# Side-chain swaps in a minibinder against an archaeal ABC transporter ATPase subunit

A single phenylalanine stood out among the acidic and aliphatic side chains of the largely helical binding site. The target was the ATPase subunit of an ABC nitrate/sulfonate/bicarbonate family transporter from an uncultured archaeon, possibly just one domain of it. All structures and binding effects here, however plausible, were computed and not measured.

Target sequence: MIFPKTTISEIIGLLEAINDAGGVEDAARLAADFDLELDEILPSIEGAELLGFVITTDGNIELTEDARKLLNASIQERKKIIRNKVAGVEIIKELRNELMQSDEHRMSKEDALKFIQRRIPSSDTESYFRIIINWTRHAGLIGYSSDSEEICLMSKR

Starting 64-residue binder: GLTTKEINRIRFSFAKEAAENGATKKEFDAFVEALSAEATTDKQKELVENFYLFNPDYYASLDQ

The binder initially laid Phe12 of helix 1 against target Phe34 and its neighbours, while helix 3 reached target Ile75, Arg137 and His138. Each design was built on and compared with the baseline, the best binder up to that point. All swaps were in the binder.

## 1. Asn50Ser

With Asn50Ser, predicted binding came out about equal to the baseline. Asn50, in helix 3, had only grazed target Ile75 and Arg78, and the shorter serine still brushed Ile75. Binder Phe54 gained contact with target Ile12 and His138, without net benefit. The amide apparently contributed little, and the swap was not kept.

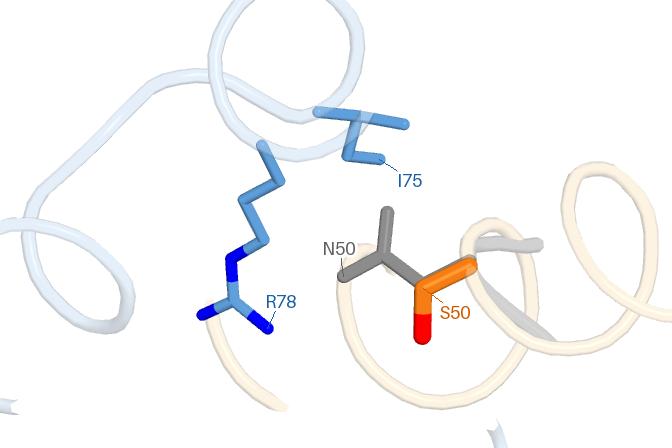
Asn50Ser beside target Ile75 and Arg78, with the old side chain gray, the new one orange and target residues blue. In every panel, a dashed line is a polar contact in that particular model; some don't hold up in repeat predictions, and the text doesn't count them.

## 2. Lys16Gly and Asp63Val

For predicted binding, Lys16Gly with Asp63Val was strongly detrimental. Lys16, in helix 1, had rested against target Glu10 and Leu36, whereas Asp63, in a loop, had just reached target Arg130. The variant could not be placed reliably and was dropped. Glycine removed a positive side chain from an acidic surface and may have loosened the helix, though the valine could also have contributed.

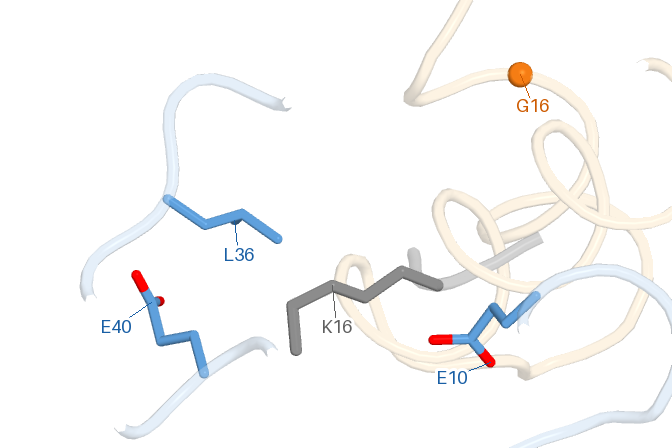
Lys16Gly laid onto the earlier pose, near target Glu10, Leu36 and Glu40.

## 3. Asn8Leu and Ile10His

The form with Asn8Leu and Ile10His performed far better than the baseline in the predictions. Asn8, in helix 1, had hydrogen-bonded to the backbone of target Gly13; leucine instead lay against target Glu16 and Ala17. Position 10 made no lasting contact with either side chain. Elsewhere, binder Ala15 met target Ser9 and binder Phe54 met target Arg78 and His138, while binder Leu62 left target Ile133 and Tyr144.

Leucine plausibly suited the nonpolar surface of the alanine and the glutamate stem, although its effect was not isolated. Both swaps entered the baseline.

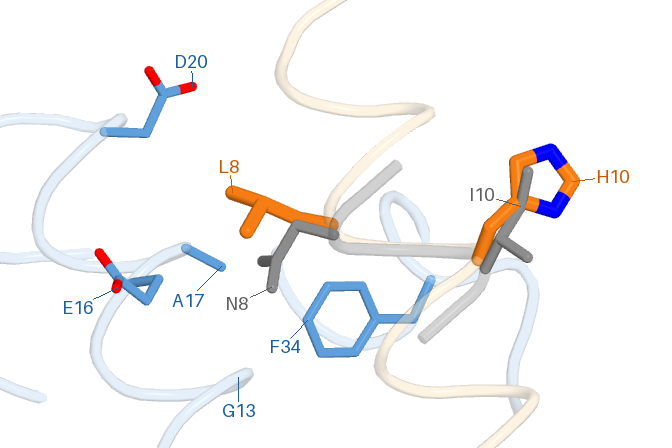
Asn8Leu and Ile10His, with target Gly13, Glu16, Ala17, Asp20 and Phe34.

## 4. Arg11Lys

For Arg11Lys, computed affinity was much lower than the baseline's. Arg11, in helix 1, had skimmed target Ile12, Gly13 and Glu16, and the lysine variant had no dependable bound arrangement. Such light contacts did not explain the loss. Since charge was conserved, arginine's reach or flat guanidinium group may have mattered. Arg11 stayed.

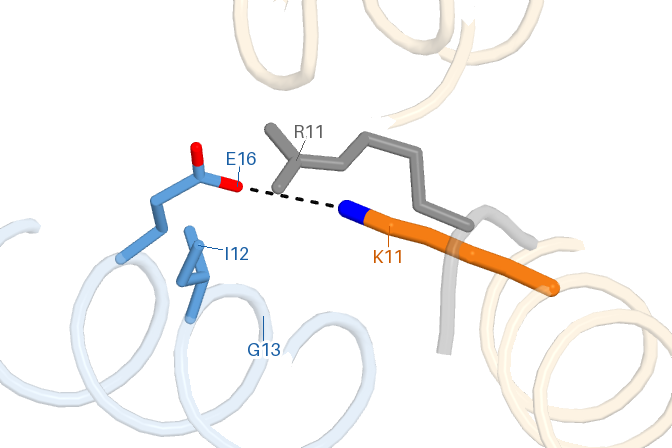
Arg11Lys near target Ile12, Gly13 and Glu16.

## 5. Ala18Gly

The Ala18Gly variant, modelled with the target, seemed a far weaker binder. Ala18 had no persistent target contact, yet the position of the variant on the target became uncertain. Glycine favors helices much less than alanine does, so the swap may have destabilized helix 1 or its seating within the binder. It was discarded.

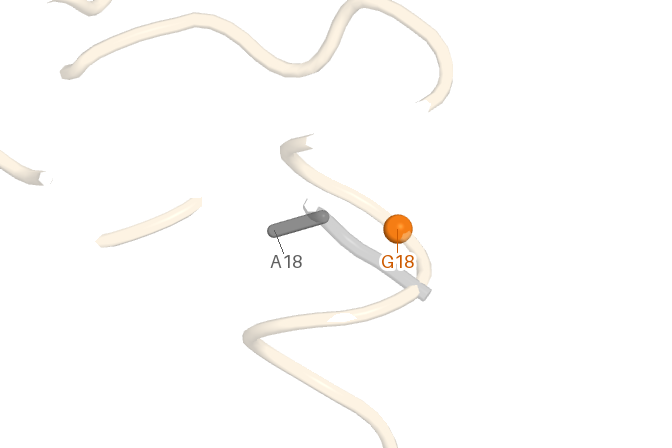
Ala18Gly laid onto the earlier pose, with no target residue close enough to draw.

## 6. Phe12Gly and Leu47Gln

Calculations indicated that Phe12Gly with Leu47Gln strongly disfavored complex formation. Phe12 had nestled among target Glu10, Phe34, Leu36, Ile41 and Ser44, and Leu47, in helix 3, had touched target Glu16. No trustworthy complex emerged. Emptying a largely hydrophobic pocket was the likelier cause, but the polar replacement for Leu47 was not tested separately. Neither swap was kept.

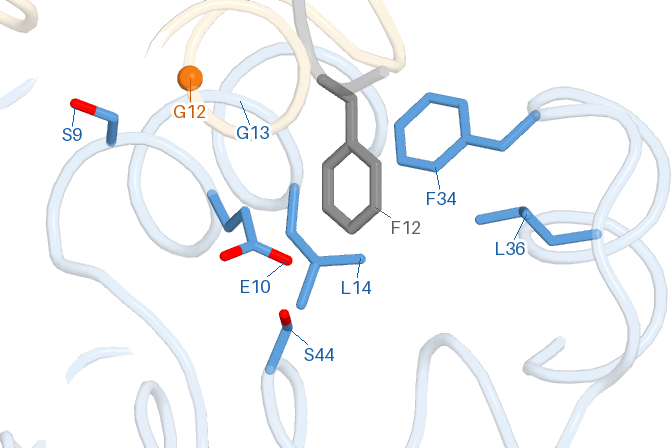
Phe12Gly laid onto the earlier pose, among target residues including Glu10, Phe34, Leu36 and Ser44.

## 7. Ala15Lys and Lys16His

With Ala15Lys and Lys16His, predicted binding came out far weaker than the baseline. These helix 1 neighbours had contacted target Ser9 and Glu10, respectively, and the variant found no well-defined placement. Lysine may have been too long for the space at position 15, while histidine gave up reach and most of the positive charge at 16. The pair was dropped with the cause unresolved.

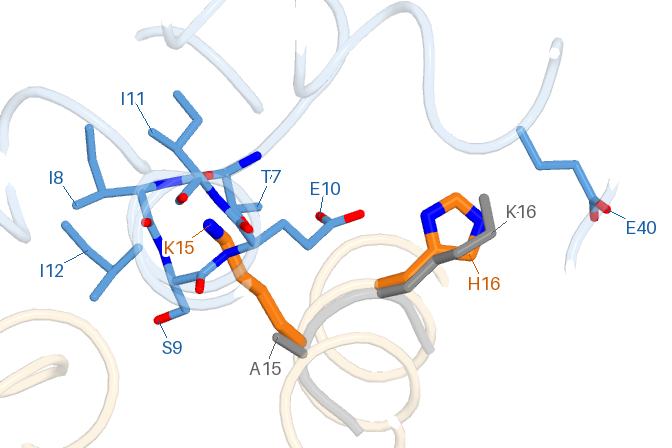
Ala15Lys and Lys16His laid onto the earlier pose, near target Thr7 through Ile12 and Glu40.

## 8. Tyr58Lys

Tyr58Lys was predicted to be highly detrimental to binding. Tyr58, in helix 3, had leaned on target Asn134 and hydrogen-bonded to it. Lysine instead touched target His138 and bonded to the backbone of Arg137 and His138. Binder Ser61 lost target Arg137 and binder Leu47 lost target Glu16, although binder Arg11 formed a salt bridge to Glu16. A flexible cation probably suited this arginine-bearing patch less than a neutral ring did, and Tyr58 remained.

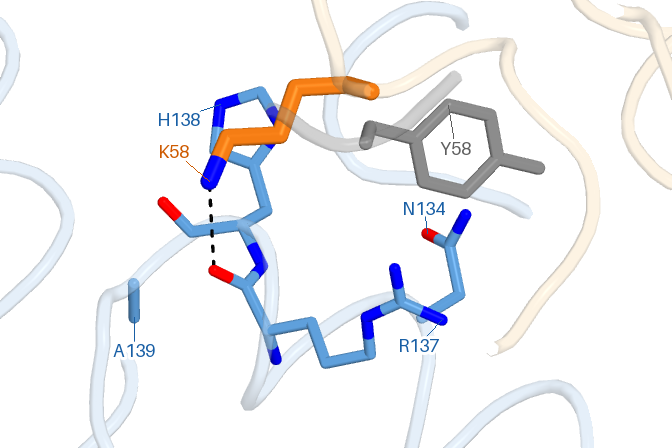
Tyr58Lys with target Asn134, Arg137, His138 and Ala139.

## 9. Ser13Gln and Glu17Ala

In the predictions, the form with Ser13Gln and Glu17Ala performed better than the baseline. Neither original helix 1 residue had engaged the target consistently. The longer Gln13 hydrogen-bonded to the backbone of target Phe34, Ala17 made no contact, and binder Leu8 now also reached target Asp20. The new bond, better helix propensity or removal of a negative charge near an acidic surface could each have helped. Both swaps were carried forward.

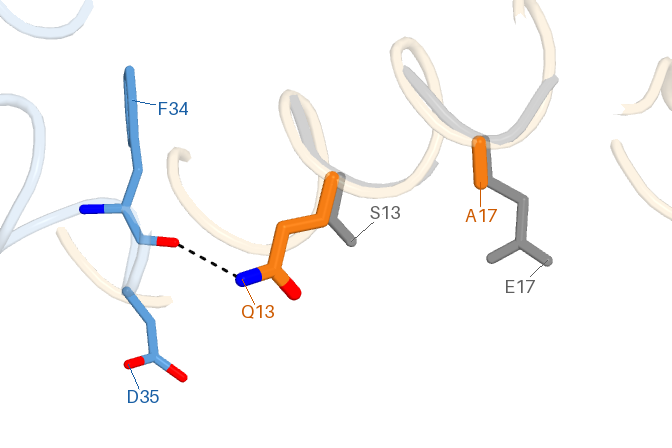
Ser13Gln and Glu17Ala, with target Phe34 and Asp35.

## 10. Lys5Arg and Arg9Tyr

Computed affinity was much lower with Lys5Arg and Arg9Tyr, both in helix 1. Lys5 had formed a salt bridge to target Asp33; arginine kept it, added bridges to target Asp20 and Glu25, and bonded to the backbone of target Ala17. Tyr9 lay against target Phe34, as Arg9 had. However, binder Phe12 lost target Ile41 and Ser44, suggesting that the extra ion pairs did not compensate for a less well seated ring. Neither swap was retained.

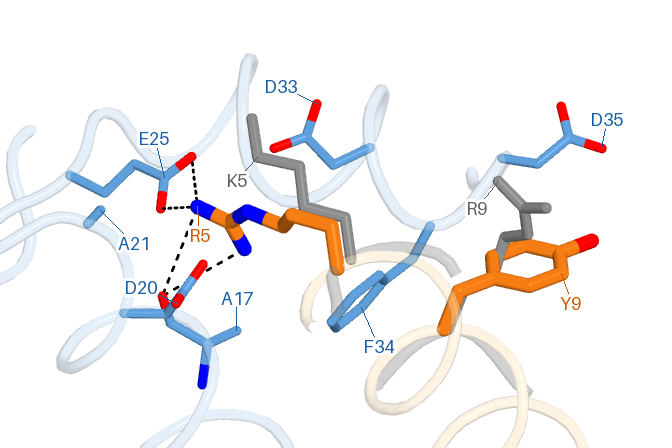
Lys5Arg and Arg9Tyr, with target residues including Asp20, Glu25, Asp33 and Phe34.

## 11. Ala19Gly and Asn50Gln

Modelled in the complex, the variant with Ala19Gly and Asn50Gln seemed no different as a binder. Ala19, in helix 1, had made a backbone hydrogen bond to target Arg130, whereas glycine merely grazed target Thr7. Gln50 preserved the contact with target Ile75 and added a hydrogen bond to target Arg78. These changes may have cancelled, or both may have been minor. The baseline was unchanged.

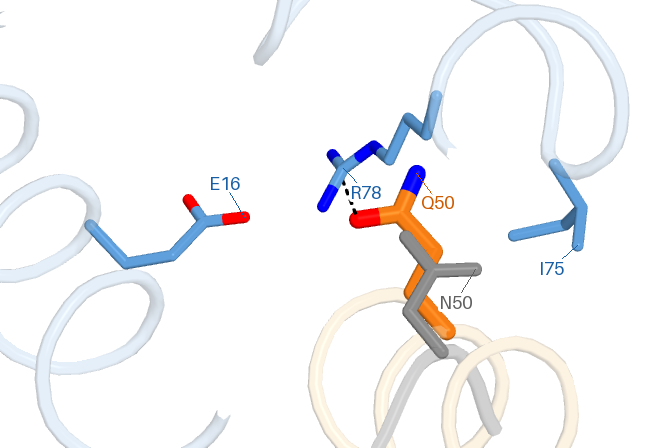
Asn50Gln with target Glu16, Ile75 and Arg78.

## 12. Ala19Gly

Calculations indicated that Ala19Gly alone was neutral toward complex formation. This time the bond to target Arg130 survived, as a backbone interaction needs no side chain. The methyl group appeared dispensable, which implied that Gln50 had also added little in design 11. The swap was not adopted.

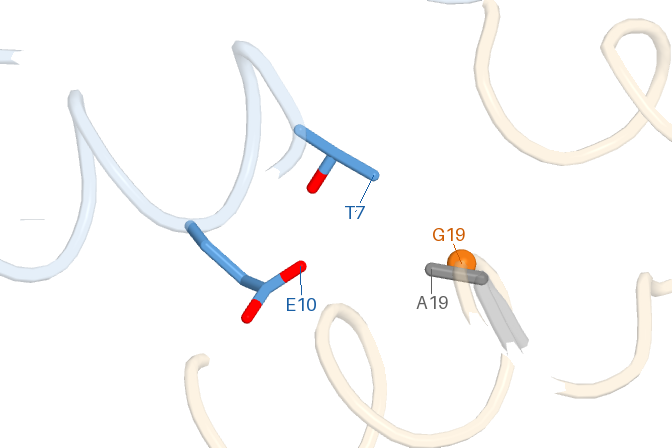
Ala19Gly near target Thr7 and Glu10.

## 13. Leu8Met and Ala19Trp

With Leu8Met and Ala19Trp, predicted binding came out much weaker than the baseline. Met8 covered target Glu16, Ala17 and Asp20, as leucine had. Trp19 kept the backbone bond and spread over target Thr7, Arg130, Ile131 and Asn134. Meanwhile, binder Ala15, Lys16 and Asn50 lost target Ser9, Leu36 and Ile75, respectively. The bulky indole may have shifted the binder, though the more flexible methionine could have shared responsibility. Both were dropped.

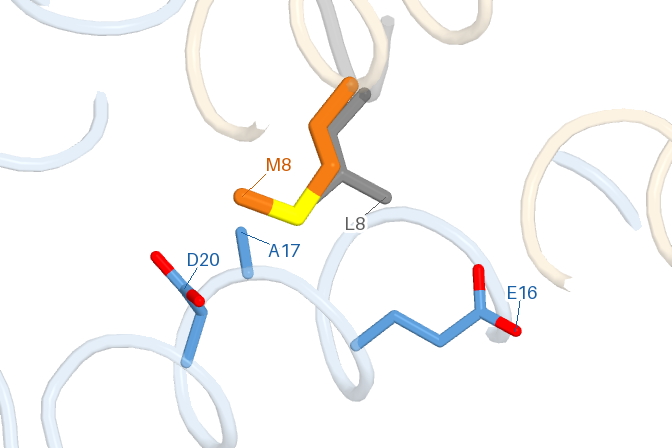
Leu8Met against target Glu16, Ala17 and Asp20.

## 14. Leu8Phe and Arg9Lys

For predicted binding, Leu8Phe with Arg9Lys was severely detrimental. Both kept their target partners: Glu16, Ala17 and Asp20 for position 8, and Phe34 for position 9. The salt bridge from binder Arg11 to target Glu16 reappeared, but binder Lys16, Leu47 and Asn50 lost target Leu36, Glu16 and Ile75, respectively. The ring may have been too large, or lysine a poorer cover for Phe34. The contacts did not distinguish these explanations, and the baseline stood.

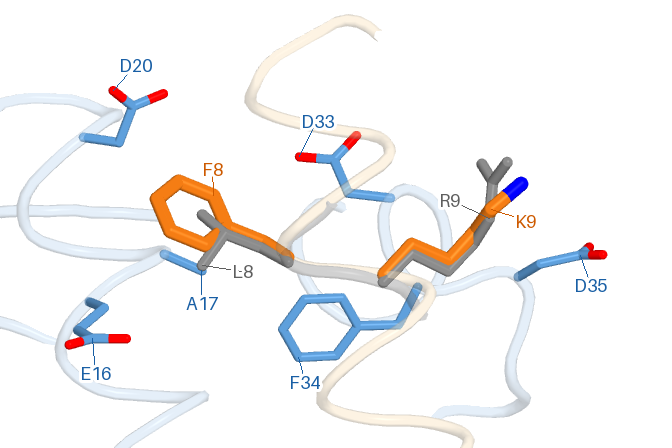
Leu8Phe and Arg9Lys, with target residues including Glu16, Ala17, Asp20 and Phe34.

## 15. Asp57Phe

The Asp57Phe form performed on a par with the baseline in the predictions. Neither side chain at this helix 3 position held a stable target contact. The ring apparently found no surface to bury against, and Asp57 was retained.

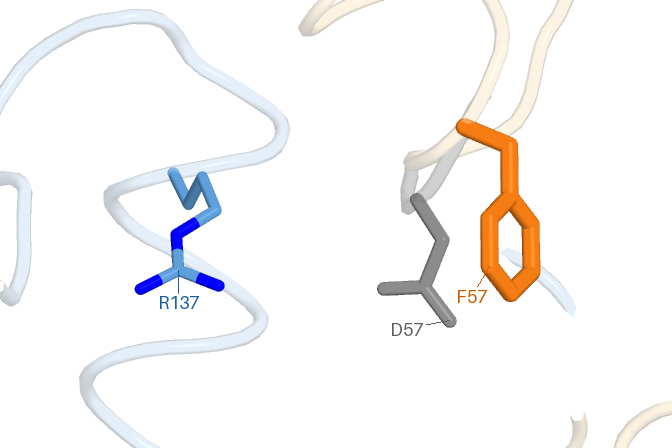
Asp57Phe near target Arg137.

## 16. Thr4Tyr and Phe54Asn

With Thr4Tyr and Phe54Asn, computed affinity was far lower than the baseline's. In helix 1, Tyr4 rested on target Asp20, which threonine had only brushed. In helix 3, Phe54 had filled a hollow formed by target Ile8, Arg78, Lys79, Ile82 and His138, whereas asparagine contacted only target Ile12. Binder Phe12, Lys16 and Leu47 also lost contacts. A small polar amide probably could not replace the buried ring, although Tyr4 was not tested alone. Neither swap was kept.

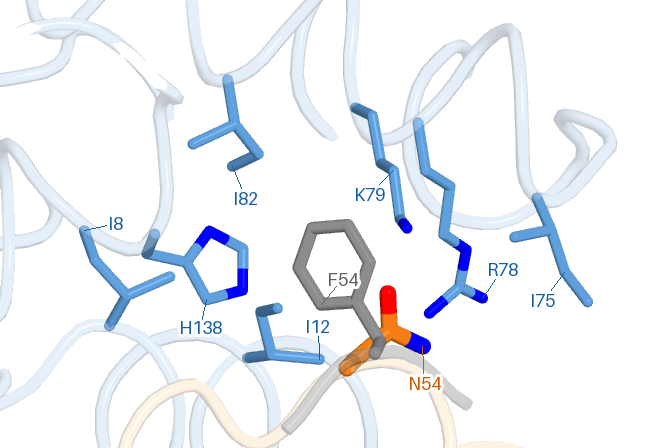
Phe54Asn among target Ile8, Ile12, Ile75, Arg78, Lys79, Ile82 and His138.

## 17. Pro56Lys

The modelled Pro56Lys variant seemed a stronger binder than the baseline. Neither proline nor lysine held a target contact, but neighbouring binder Asp57 gained a salt bridge to target Lys79. Proline lacks a backbone amide hydrogen and strains helices, so its removal may have let helix 3 settle more favorably. The swap was kept.

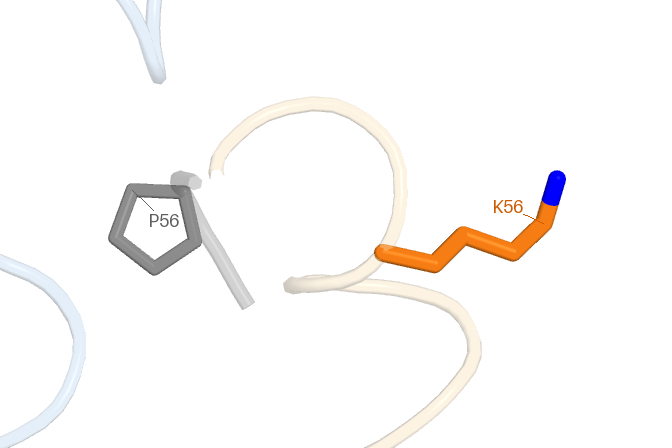
Pro56Lys with the old binder laid onto the new pose and no target residue close enough to draw.

## What the predictions favored for this target

Design 17 was the best overall, with a confidently modelled interface and far stronger predicted binding than the start. It carried Asn8Leu, Ile10His, Ser13Gln, Glu17Ala and Pro56Lys.

Final binder: GLTTKEILRHRFQFAKAAAENGATKKEFDAFVEALSAEATTDKQKELVENFYLFNKDYYASLDQ

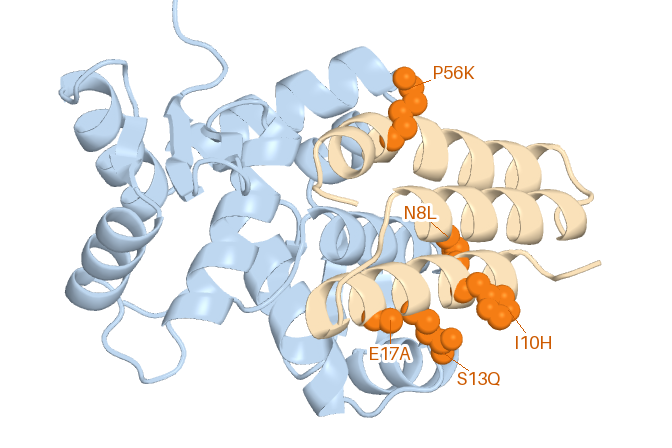
The final complex, with the target pale blue, the binder pale orange and side chains differing from the start as orange spheres.

The predictions favored aromatic residues at three binder positions: Phe12 in the pocket beside target Phe34, Phe54 in the hollow between target Ile8, Ile82 and His138, and Tyr58 against target Asn134. Only Tyr58 was tested by a single swap. Around these, the favored designs had a medium aliphatic residue at 8, a small one at 15 and a glutamine at 13 reaching the target backbone. Binder Lys5, Arg9, Arg11 and Lys16 lined the acidic face, and even lysine was a poor substitute at 11.

The predictions disfavored glycine at 18, proline at 56 and variants that stripped the aromatic anchors, while the swaps at 50 and 57 and glycine at 19 made little difference. Added bulk or salt bridges brought no predicted advantage when established contacts were lost along the way.